# Fitting a minibinder to an ACT domain

How can a small protein cover exposed hydrophobic side chains while accommodating the charges around them? This amino acid-binding ACT domain protein from Campylobacterales poses that problem, with aromatic and aliphatic groups on its strands and acidic and basic residues close by.

Target sequence: MSKIIKQLSVFVENKKGELSDITTLLASSNVSIKSINLSDASDFGILRLIVSDNDKAKAILNEAGFSSRFTDVFAVEVSDHIGSFNSVIKALAKENINIEYTYTLSNAQIGAFIFKVSDRELTHAIKTLESDGINLLSEV

Starting binder, a helical design of 68 residues: PPPTSASRRRRNRRLKRQSRALIRELRRIGAASERTVRALQEVLANFPPEDLQLFVDFLQRWLARARQ

A model of the two together, with the target as the first chain:
């Protein structure tokens, strides 16, 4: 079963109402947001969404005039024990795999984080973590 | 299956060139101020290569609206 999770990446302007418009469109269409992250931007940014219905969300946002695309990420289950997150970081660092960004998957009853690595390194990262006994989610 | 490294690099160079051309056109028709053009150029310079199409799509949509 694939451990690749689809993130919906939306290019946004830093202006009033932009996030409200996006979240309202999703809510009115019965698409729940399982996690959200906004990149650091002074004038523009990338809004990163983990949603309940990827195709529906993308279609709705595109119809409303937003630019959006799917980005391949993976989700790592991380216990609340000291060092659990560090173990994931060290496993990837040992293989010289760069983490472009990570953020909390806030919808889960268990601790989980979204991780982005280059598409080139994605399969390697997943296999490395699995070989170290680290649990990856197949769906979110 | 994922594209090769060489194919990916060629695609990225093409998308960067396209982005620069779109930014120039937005400037030429007055749709973007000089301040906004500089902000877009800065975004392009640091934009994740794997997401370049997202940026191109945004500029194309903007240009299309500006010409209506």
């Amino acid at each position: 079963m694939s451990k690749i999770i689809k993130q919906l990446s939306v290019f946004v302007e830093n202006k009033k109402g932009e996030l409200s418009d996006i979240t309202t469109l999703l809510a009115s269409s019965n698409v729940s947001i399982k996690s959200i992250n906004l990149s650091d931007a002074s004038d523009f940014g990338i809004l990163r969404l983990i949603v309940s219905d990827n195709d529906k969300a993308k279609a709705i946002l595109n119809e409303a005039g937003f630019s959006s695309r799917f980005t391949d990420v993976f989700a790592v289950e991380v216990s609340d024990h000291i060092g659990s997150f560090n173990s994931v970081i060290k496993a990837l660092a040992k293989e010289n795999i760069n983490i472009e960004y990570t953020y909390t998957l806030s919808n889960a009853q268990i601790g989980a984080f979204i991780f982005k690595v280059s598409d080139r390194e994605l399969t390697h990262a997943i296999k490395t973590l699995e070989s170290d006994g680290i649990n990856l989610l197949s769906e979110v | 299956p994922p594209p090769t490294s060489a194919s990916r690099r060629r695609r990225n160079r093409r998308l960067k060139r396209q982005s620069r051309a779109l930014i120039r056109e937005l400037r030429r028709i007055g749709a973007a101020s000089e301040r906004t053009v500089r902000a877009l150029q800065e975004v392009l310079a640091n934009f994740p290569p794997e997401d370049l199409q997202l940026f191109v799509d945004f500029l194309q949509r903007w240009l299309a609206r500006a010409r209506q």

All structures and binding changes here are computational predictions, not experimental observations. Each round makes substitutions in the binder and compares the result with the parent sequence, the best design so far.

## Round 1

What happens when p.Leu54Lys and p.Arg61Thr are combined? In binder helix 3, Leu54 lies against target Ser9, Phe11, Ile46 and Ser67 through Arg69, while Arg61 hydrogen-bonds to the target's Asn62 backbone and touches Phe66.

Computed binding goes down, and no reliable pose emerges. Burying a charge at position 54 may be costly, but the effects cannot be separated.

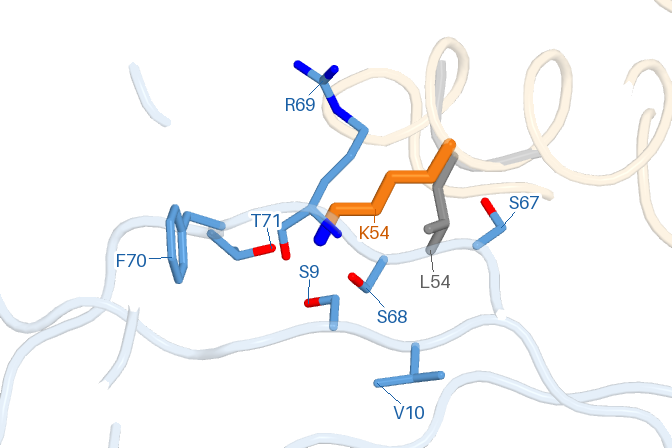
Close-up of p.Leu54Lys on the parent's pose, old side chain gray and new orange, with target residues including Ser9, Ser67 and Arg69 in blue. These views use one predicted model apiece and draw its polar contacts as dashes; a bond that most other predictions lack is treated as absent in the text.

## Round 2

How does p.Asp57Leu fare? Binder Asp57, in helix 3, only grazes target Ser67 and Arg69.

Computed binding falls, leaving the binder's placement uncertain. An acid near the target's positive Arg69 may matter despite little direct contact.

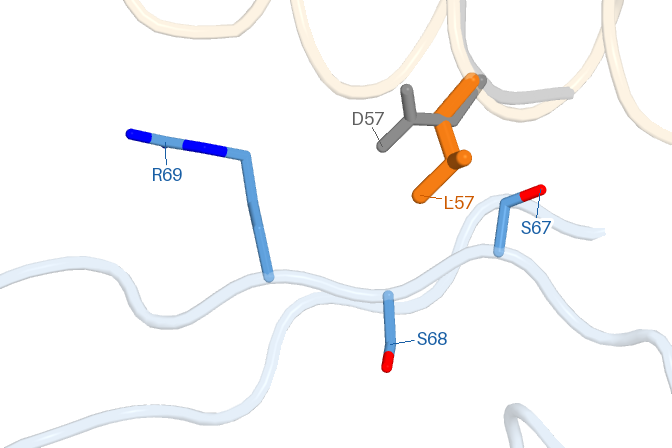
The p.Asp57Leu site beside target Ser67, Ser68 and Arg69.

## Round 3

What does p.Val43Tyr do in helix 2, where binder Val43 meets target Phe11 and Phe44?

It sends computed binding down. The tyrosine reaches target Phe11, Ile46 and Arg69 in a shifted pose, and the binder trades its salt bridge with target Asp43 for one with Lys58. The ring is probably too large for the original fit.

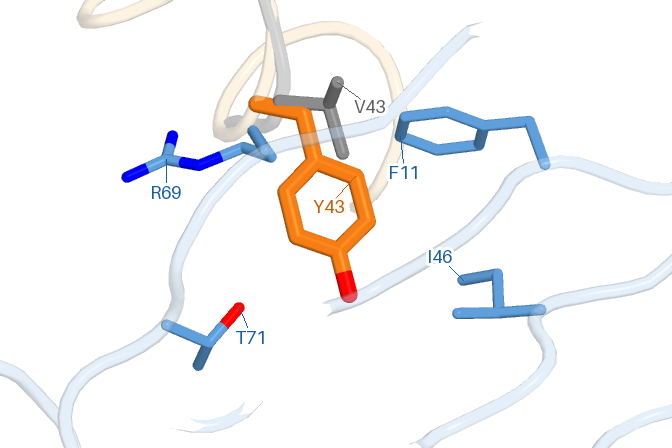
An overlay of p.Val43Tyr in the variant's pose, with target Phe11, Ile46, Arg69 and Thr71.

## Round 4

What follows from p.Glu50Val? Binder Glu50, early in helix 3, forms a salt bridge with target Lys116 and a hydrogen bond to the Asp119 backbone, but sits near the negative charges of target Glu100 and Asp119.

Computed binding drops. Valine hardly reaches target Glu100 and Lys116, so any relief from repulsion seems outweighed by the lost polar contacts.

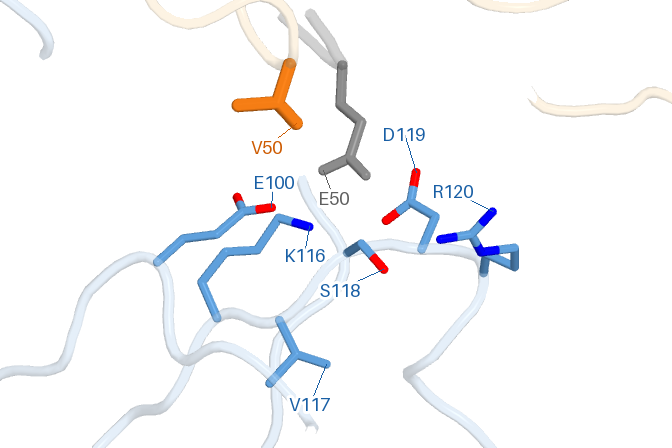
The p.Glu50Val site among target residues including Glu100, Lys116 and Asp119.

## Round 5

How do p.Leu54Gln and p.Asp57Thr act together? Binder Leu54 covers the target's strands around Phe11, and Asp57 lightly contacts target Ser67 and Arg69.

Computed binding goes down sharply, with no dependable pose. Lost hydrophobic packing and lost charge could both contribute.

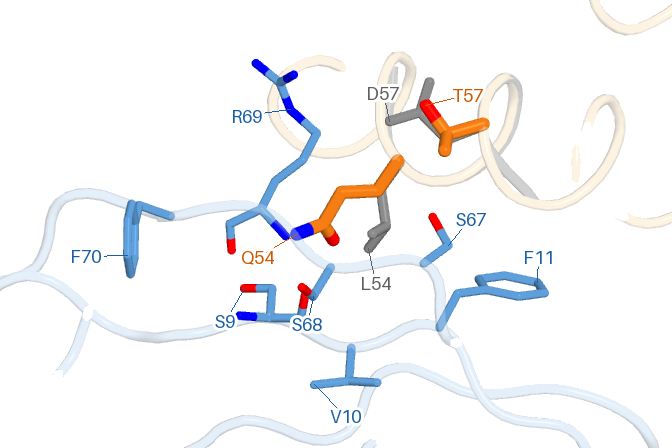
Both p.Leu54Gln and p.Asp57Thr on the parent's pose, near target Phe11, Ser67 and Arg69.

## Round 6

What about p.Leu54Tyr alone, replacing the leucine that rests on target Ser9, Phe11 and their neighbours?

Again computed binding declines, and the complex cannot be placed with confidence. A longer, hydroxyl-tipped ring may fit poorly where leucine sat.

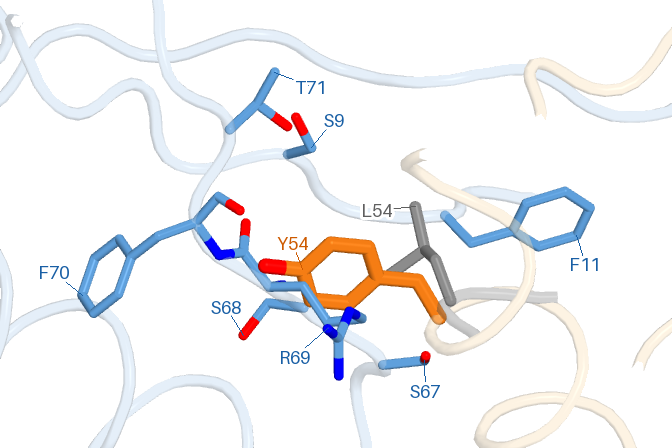
The p.Leu54Tyr variant on the parent's pose, facing target Ser9, Phe11 and Arg69.

## Round 7

What comes of pairing p.Ser5Leu with p.Glu50Ser? Binder Ser5, in helix 1, skims target Arg120, while Glu50 pairs with target Lys116 near the acidic Glu100 and Asp119.

Computed binding goes up, and both substitutions enter the parent sequence. Binder Ser50 hydrogen-bonds to target Glu100, Leu5 stays marginal, and Leu54 loses its backbone hydrogen bond to target Ser67. Serine plausibly removes repulsion while offering a polar contact that valine could not, though neither substitution is tested alone.

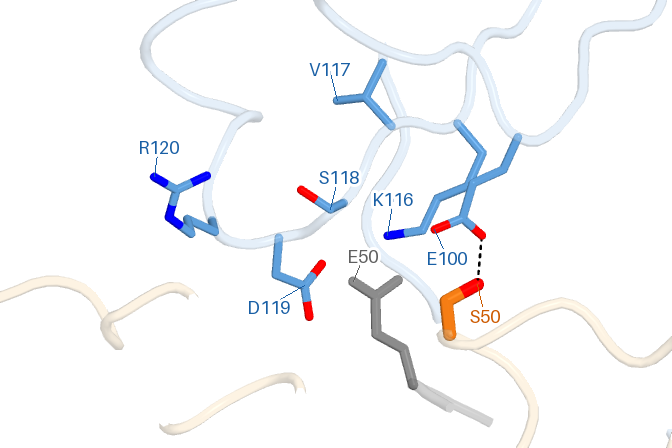
A view of p.Glu50Ser with target Glu100, Lys116 and Asp119.

## Round 8

How does p.Leu54His compare? Binder Leu54 now contacts target Ser9 through Phe11 and Ser67 through Arg69.

Computed binding falls steeply, and no trustworthy pose remains. Like lysine, glutamine and tyrosine, histidine brings polar atoms to a spot that appears to prefer an aliphatic group.

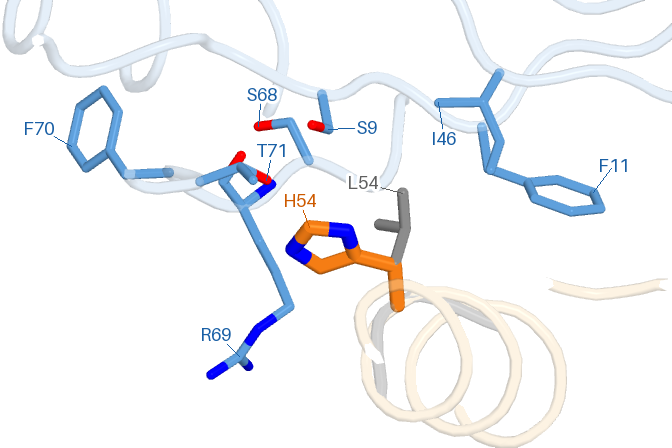
The p.Leu54His variant on the parent's pose, with target Ser9, Phe11, Ile46 and Arg69.

## Round 9

What do p.Arg35Val and p.Leu40Val do to helix 2? Binder Arg35 forms a salt bridge with target Asp43, and Leu40 leans on target Phe44.

The pair takes computed binding far down, and the pose is unresolved. Valine cannot form the salt bridge and may be too short to reach the ring, so either loss could be responsible.

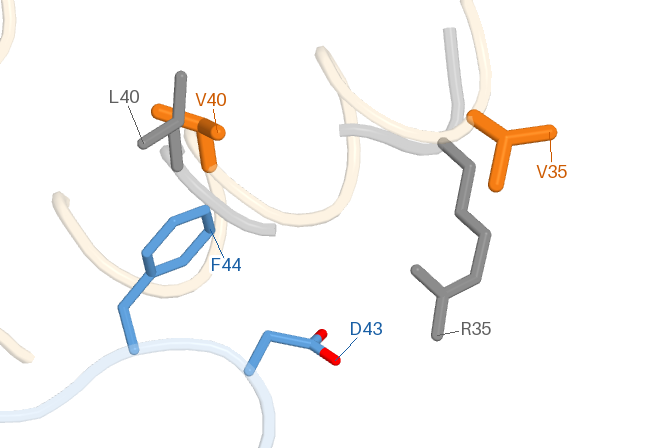
The p.Arg35Val and p.Leu40Val sites opposite target Asp43 and Phe44.

## Round 10

Does p.Leu5Met make a difference where binder Leu5 just brushes target Arg120?

Computed binding holds about level, so the parent sequence stays. Methionine makes similarly faint contact, which suggests little to choose between them.

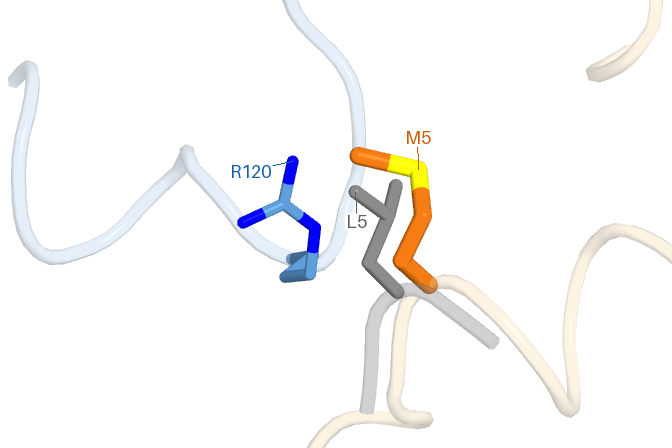
The p.Leu5Met site next to target Arg120.

## Round 11

What is the effect of the charge reversal p.Arg8Glu? Binder Arg8, in helix 1, has only glancing contact with target Arg120.

Computed binding rises strongly, and the substitution is kept. Glu8 forms a salt bridge with target Arg120 and a hydrogen bond with Ser118. Binder Pro3 also settles against that arginine, and Pro48 against target Glu100 and Tyr101. Turning like charges into an opposite pair probably anchors this end of the binder.

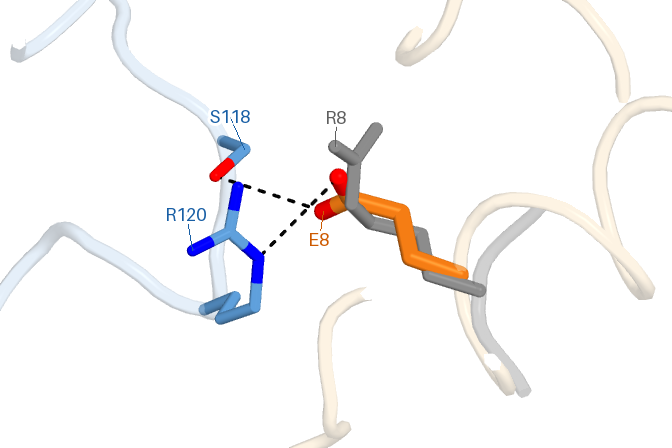
A view of p.Arg8Glu with target Ser118 and Arg120.

## Round 12

Where do p.Leu5Arg and p.Pro48Phe lead? Binder Leu5 now rests on target Arg120, and Pro48, in the loop before helix 3, on target Glu100 and Tyr101.

Computed binding is essentially unchanged, and neither is kept. Both new side chains retain those partners, although Arg5 introduces a like charge and some contacts elsewhere disappear. The contacts do not explain why this costs so little.

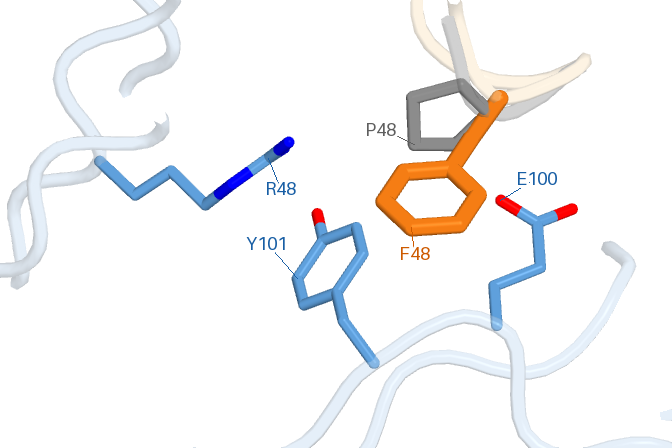
The p.Pro48Phe site with target Arg48, Glu100 and Tyr101.

## Round 13

How does the design respond to p.Thr4Met? Binder Thr4, just before helix 1, scarcely meets target Arg120.

Computed binding goes down. Methionine finds no lasting partner, and binder Pro3, Glu8 and Pro48 lose contacts with target Arg120, Ser118 and Glu100, respectively. Threonine may help position the start of the helix.

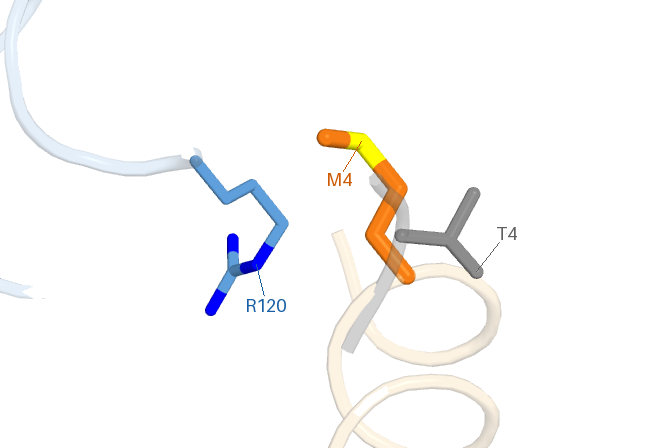
The p.Thr4Met site near target Arg120.

## Round 14

What results from p.Ala21Arg with p.Pro48Ala? Binder Ala21, in helix 1, has no consistent target partner, while Pro48 touches target Glu100 and Tyr101.

Computed binding stays about the same, and the parent sequence stands. Binder Arg21 remains off the interface, Ala48 keeps only target Tyr101, and Arg61 gains hydrogen bonds to the target backbone. Small gains and losses may cancel.

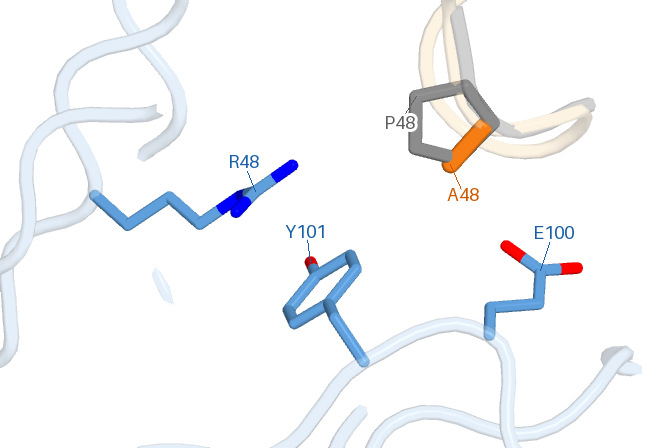
A view of p.Pro48Ala with target Arg48, Glu100 and Tyr101.

## Round 15

What does p.Phe47Ile change? Binder Phe47, in the loop after helix 2, contacts target Phe11 and Ile46.

Computed binding goes up, making this the parent sequence. Ile47 keeps only target Ile46. Binder Val43 gains contact with target Phe11, while Leu54 loses target Ile46. The smaller side chain may let helix 2 seat better, though the contacts alone do not settle this.

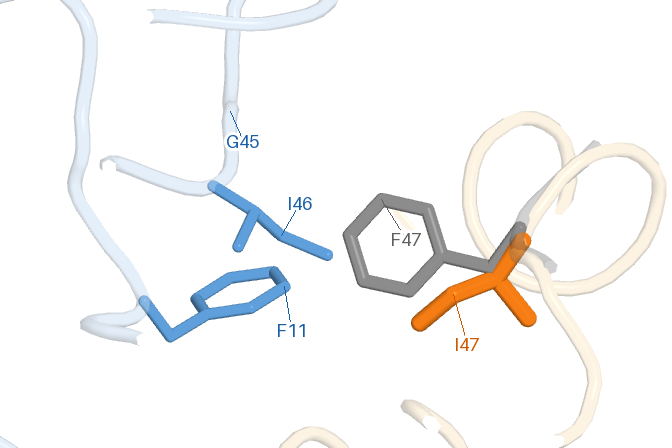
The p.Phe47Ile site beside target Phe11, Gly45 and Ile46.

## Round 16

How does p.Asp51Trp fare in helix 3? Binder Asp51 lies against target Ile46 and forms a salt bridge with target Arg48.

A large drop in computed binding follows. The pose shifts, placing tryptophan on target Ser9, Phe11 and Arg69. New hydrogen bonds form to target Asp43 and Ser67, but binder Pro3, Leu5 and Glu8 lose contacts. Added bulk and the missing salt bridge probably displace the binder.

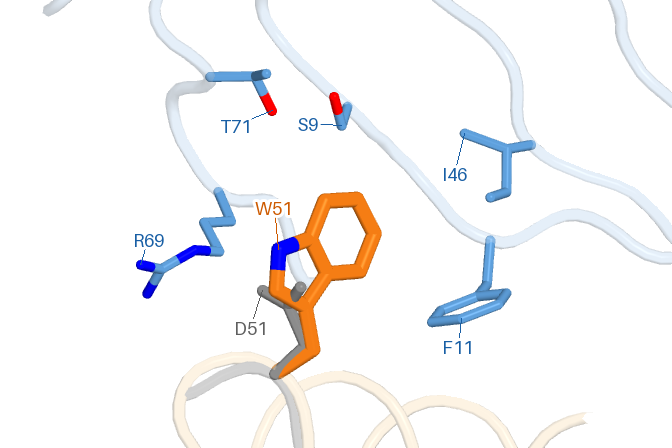
An overlay of p.Asp51Trp in the variant's pose, with target Ser9, Phe11, Ile46 and Arg69.

## Round 17

What if p.Ser50Leu accompanies p.Asp51Trp? Binder Ser50 hydrogen-bonds to target Glu100 and touches Lys116, while Asp51 pairs with target Arg48.

Computed binding falls far below that of the parent sequence. Leu50 only grazes target Arg69, and the pose shifts with contact changes like those of round 16. The tryptophan seems sufficient to explain this, leaving leucine's own effect unknown.

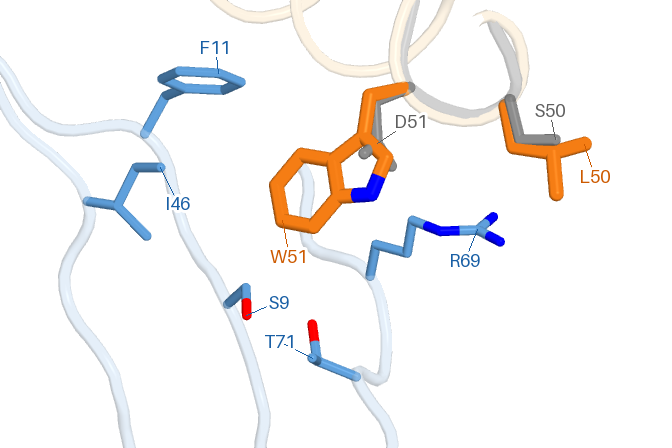
An overlay of p.Ser50Leu and p.Asp51Trp in the variant's pose, with target Ser9, Phe11 and Arg69.

## What the predictions favor

The best design comes from round 15 and carries p.Ser5Leu, p.Arg8Glu, p.Phe47Ile and p.Glu50Ser. Its computed binding is far above that of the start, and its interface is predicted with confidence.

Final sequence: PPPTLASERRRNRRLKRQSRALIRELRRIGAASERTVRALQEVLANIPPSDLQLFVDFLQRWLARARQ

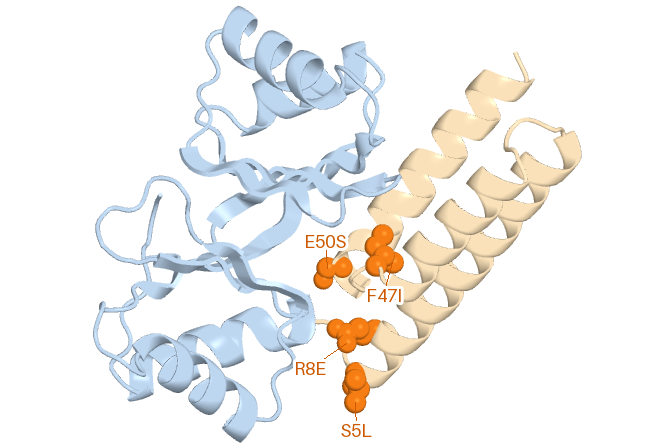
The whole final complex, target pale blue and binder pale orange, with side chains that differ from the start as orange spheres.

The predictions favor a closely fitted hydrophobic centre over target Phe11, Phe44 and Ile46. Binder Leu54, Val43 and Ile47 each outperform the alternatives tried, and Leu40, Phe55 and Phe58 complete the modelled patch.

Around that centre, they favor complementary polar groups. Binder Glu8, Asp51 and Asp57 pair with target Arg120, Arg48 and Arg69, respectively, and binder Arg35 pairs with target Asp43. A small hydrogen-bonding residue at binder position 50 appears to suit target Glu100, and threonine is preferred to methionine at position 4. Binder positions 5, 21 and 48 seem more tolerant.

For predicted binding, the things to avoid are polar groups at binder position 54, large rings at 43, 47 and 51, a positive charge at 8, and hydrophobic replacements that strip away the surrounding salt bridges.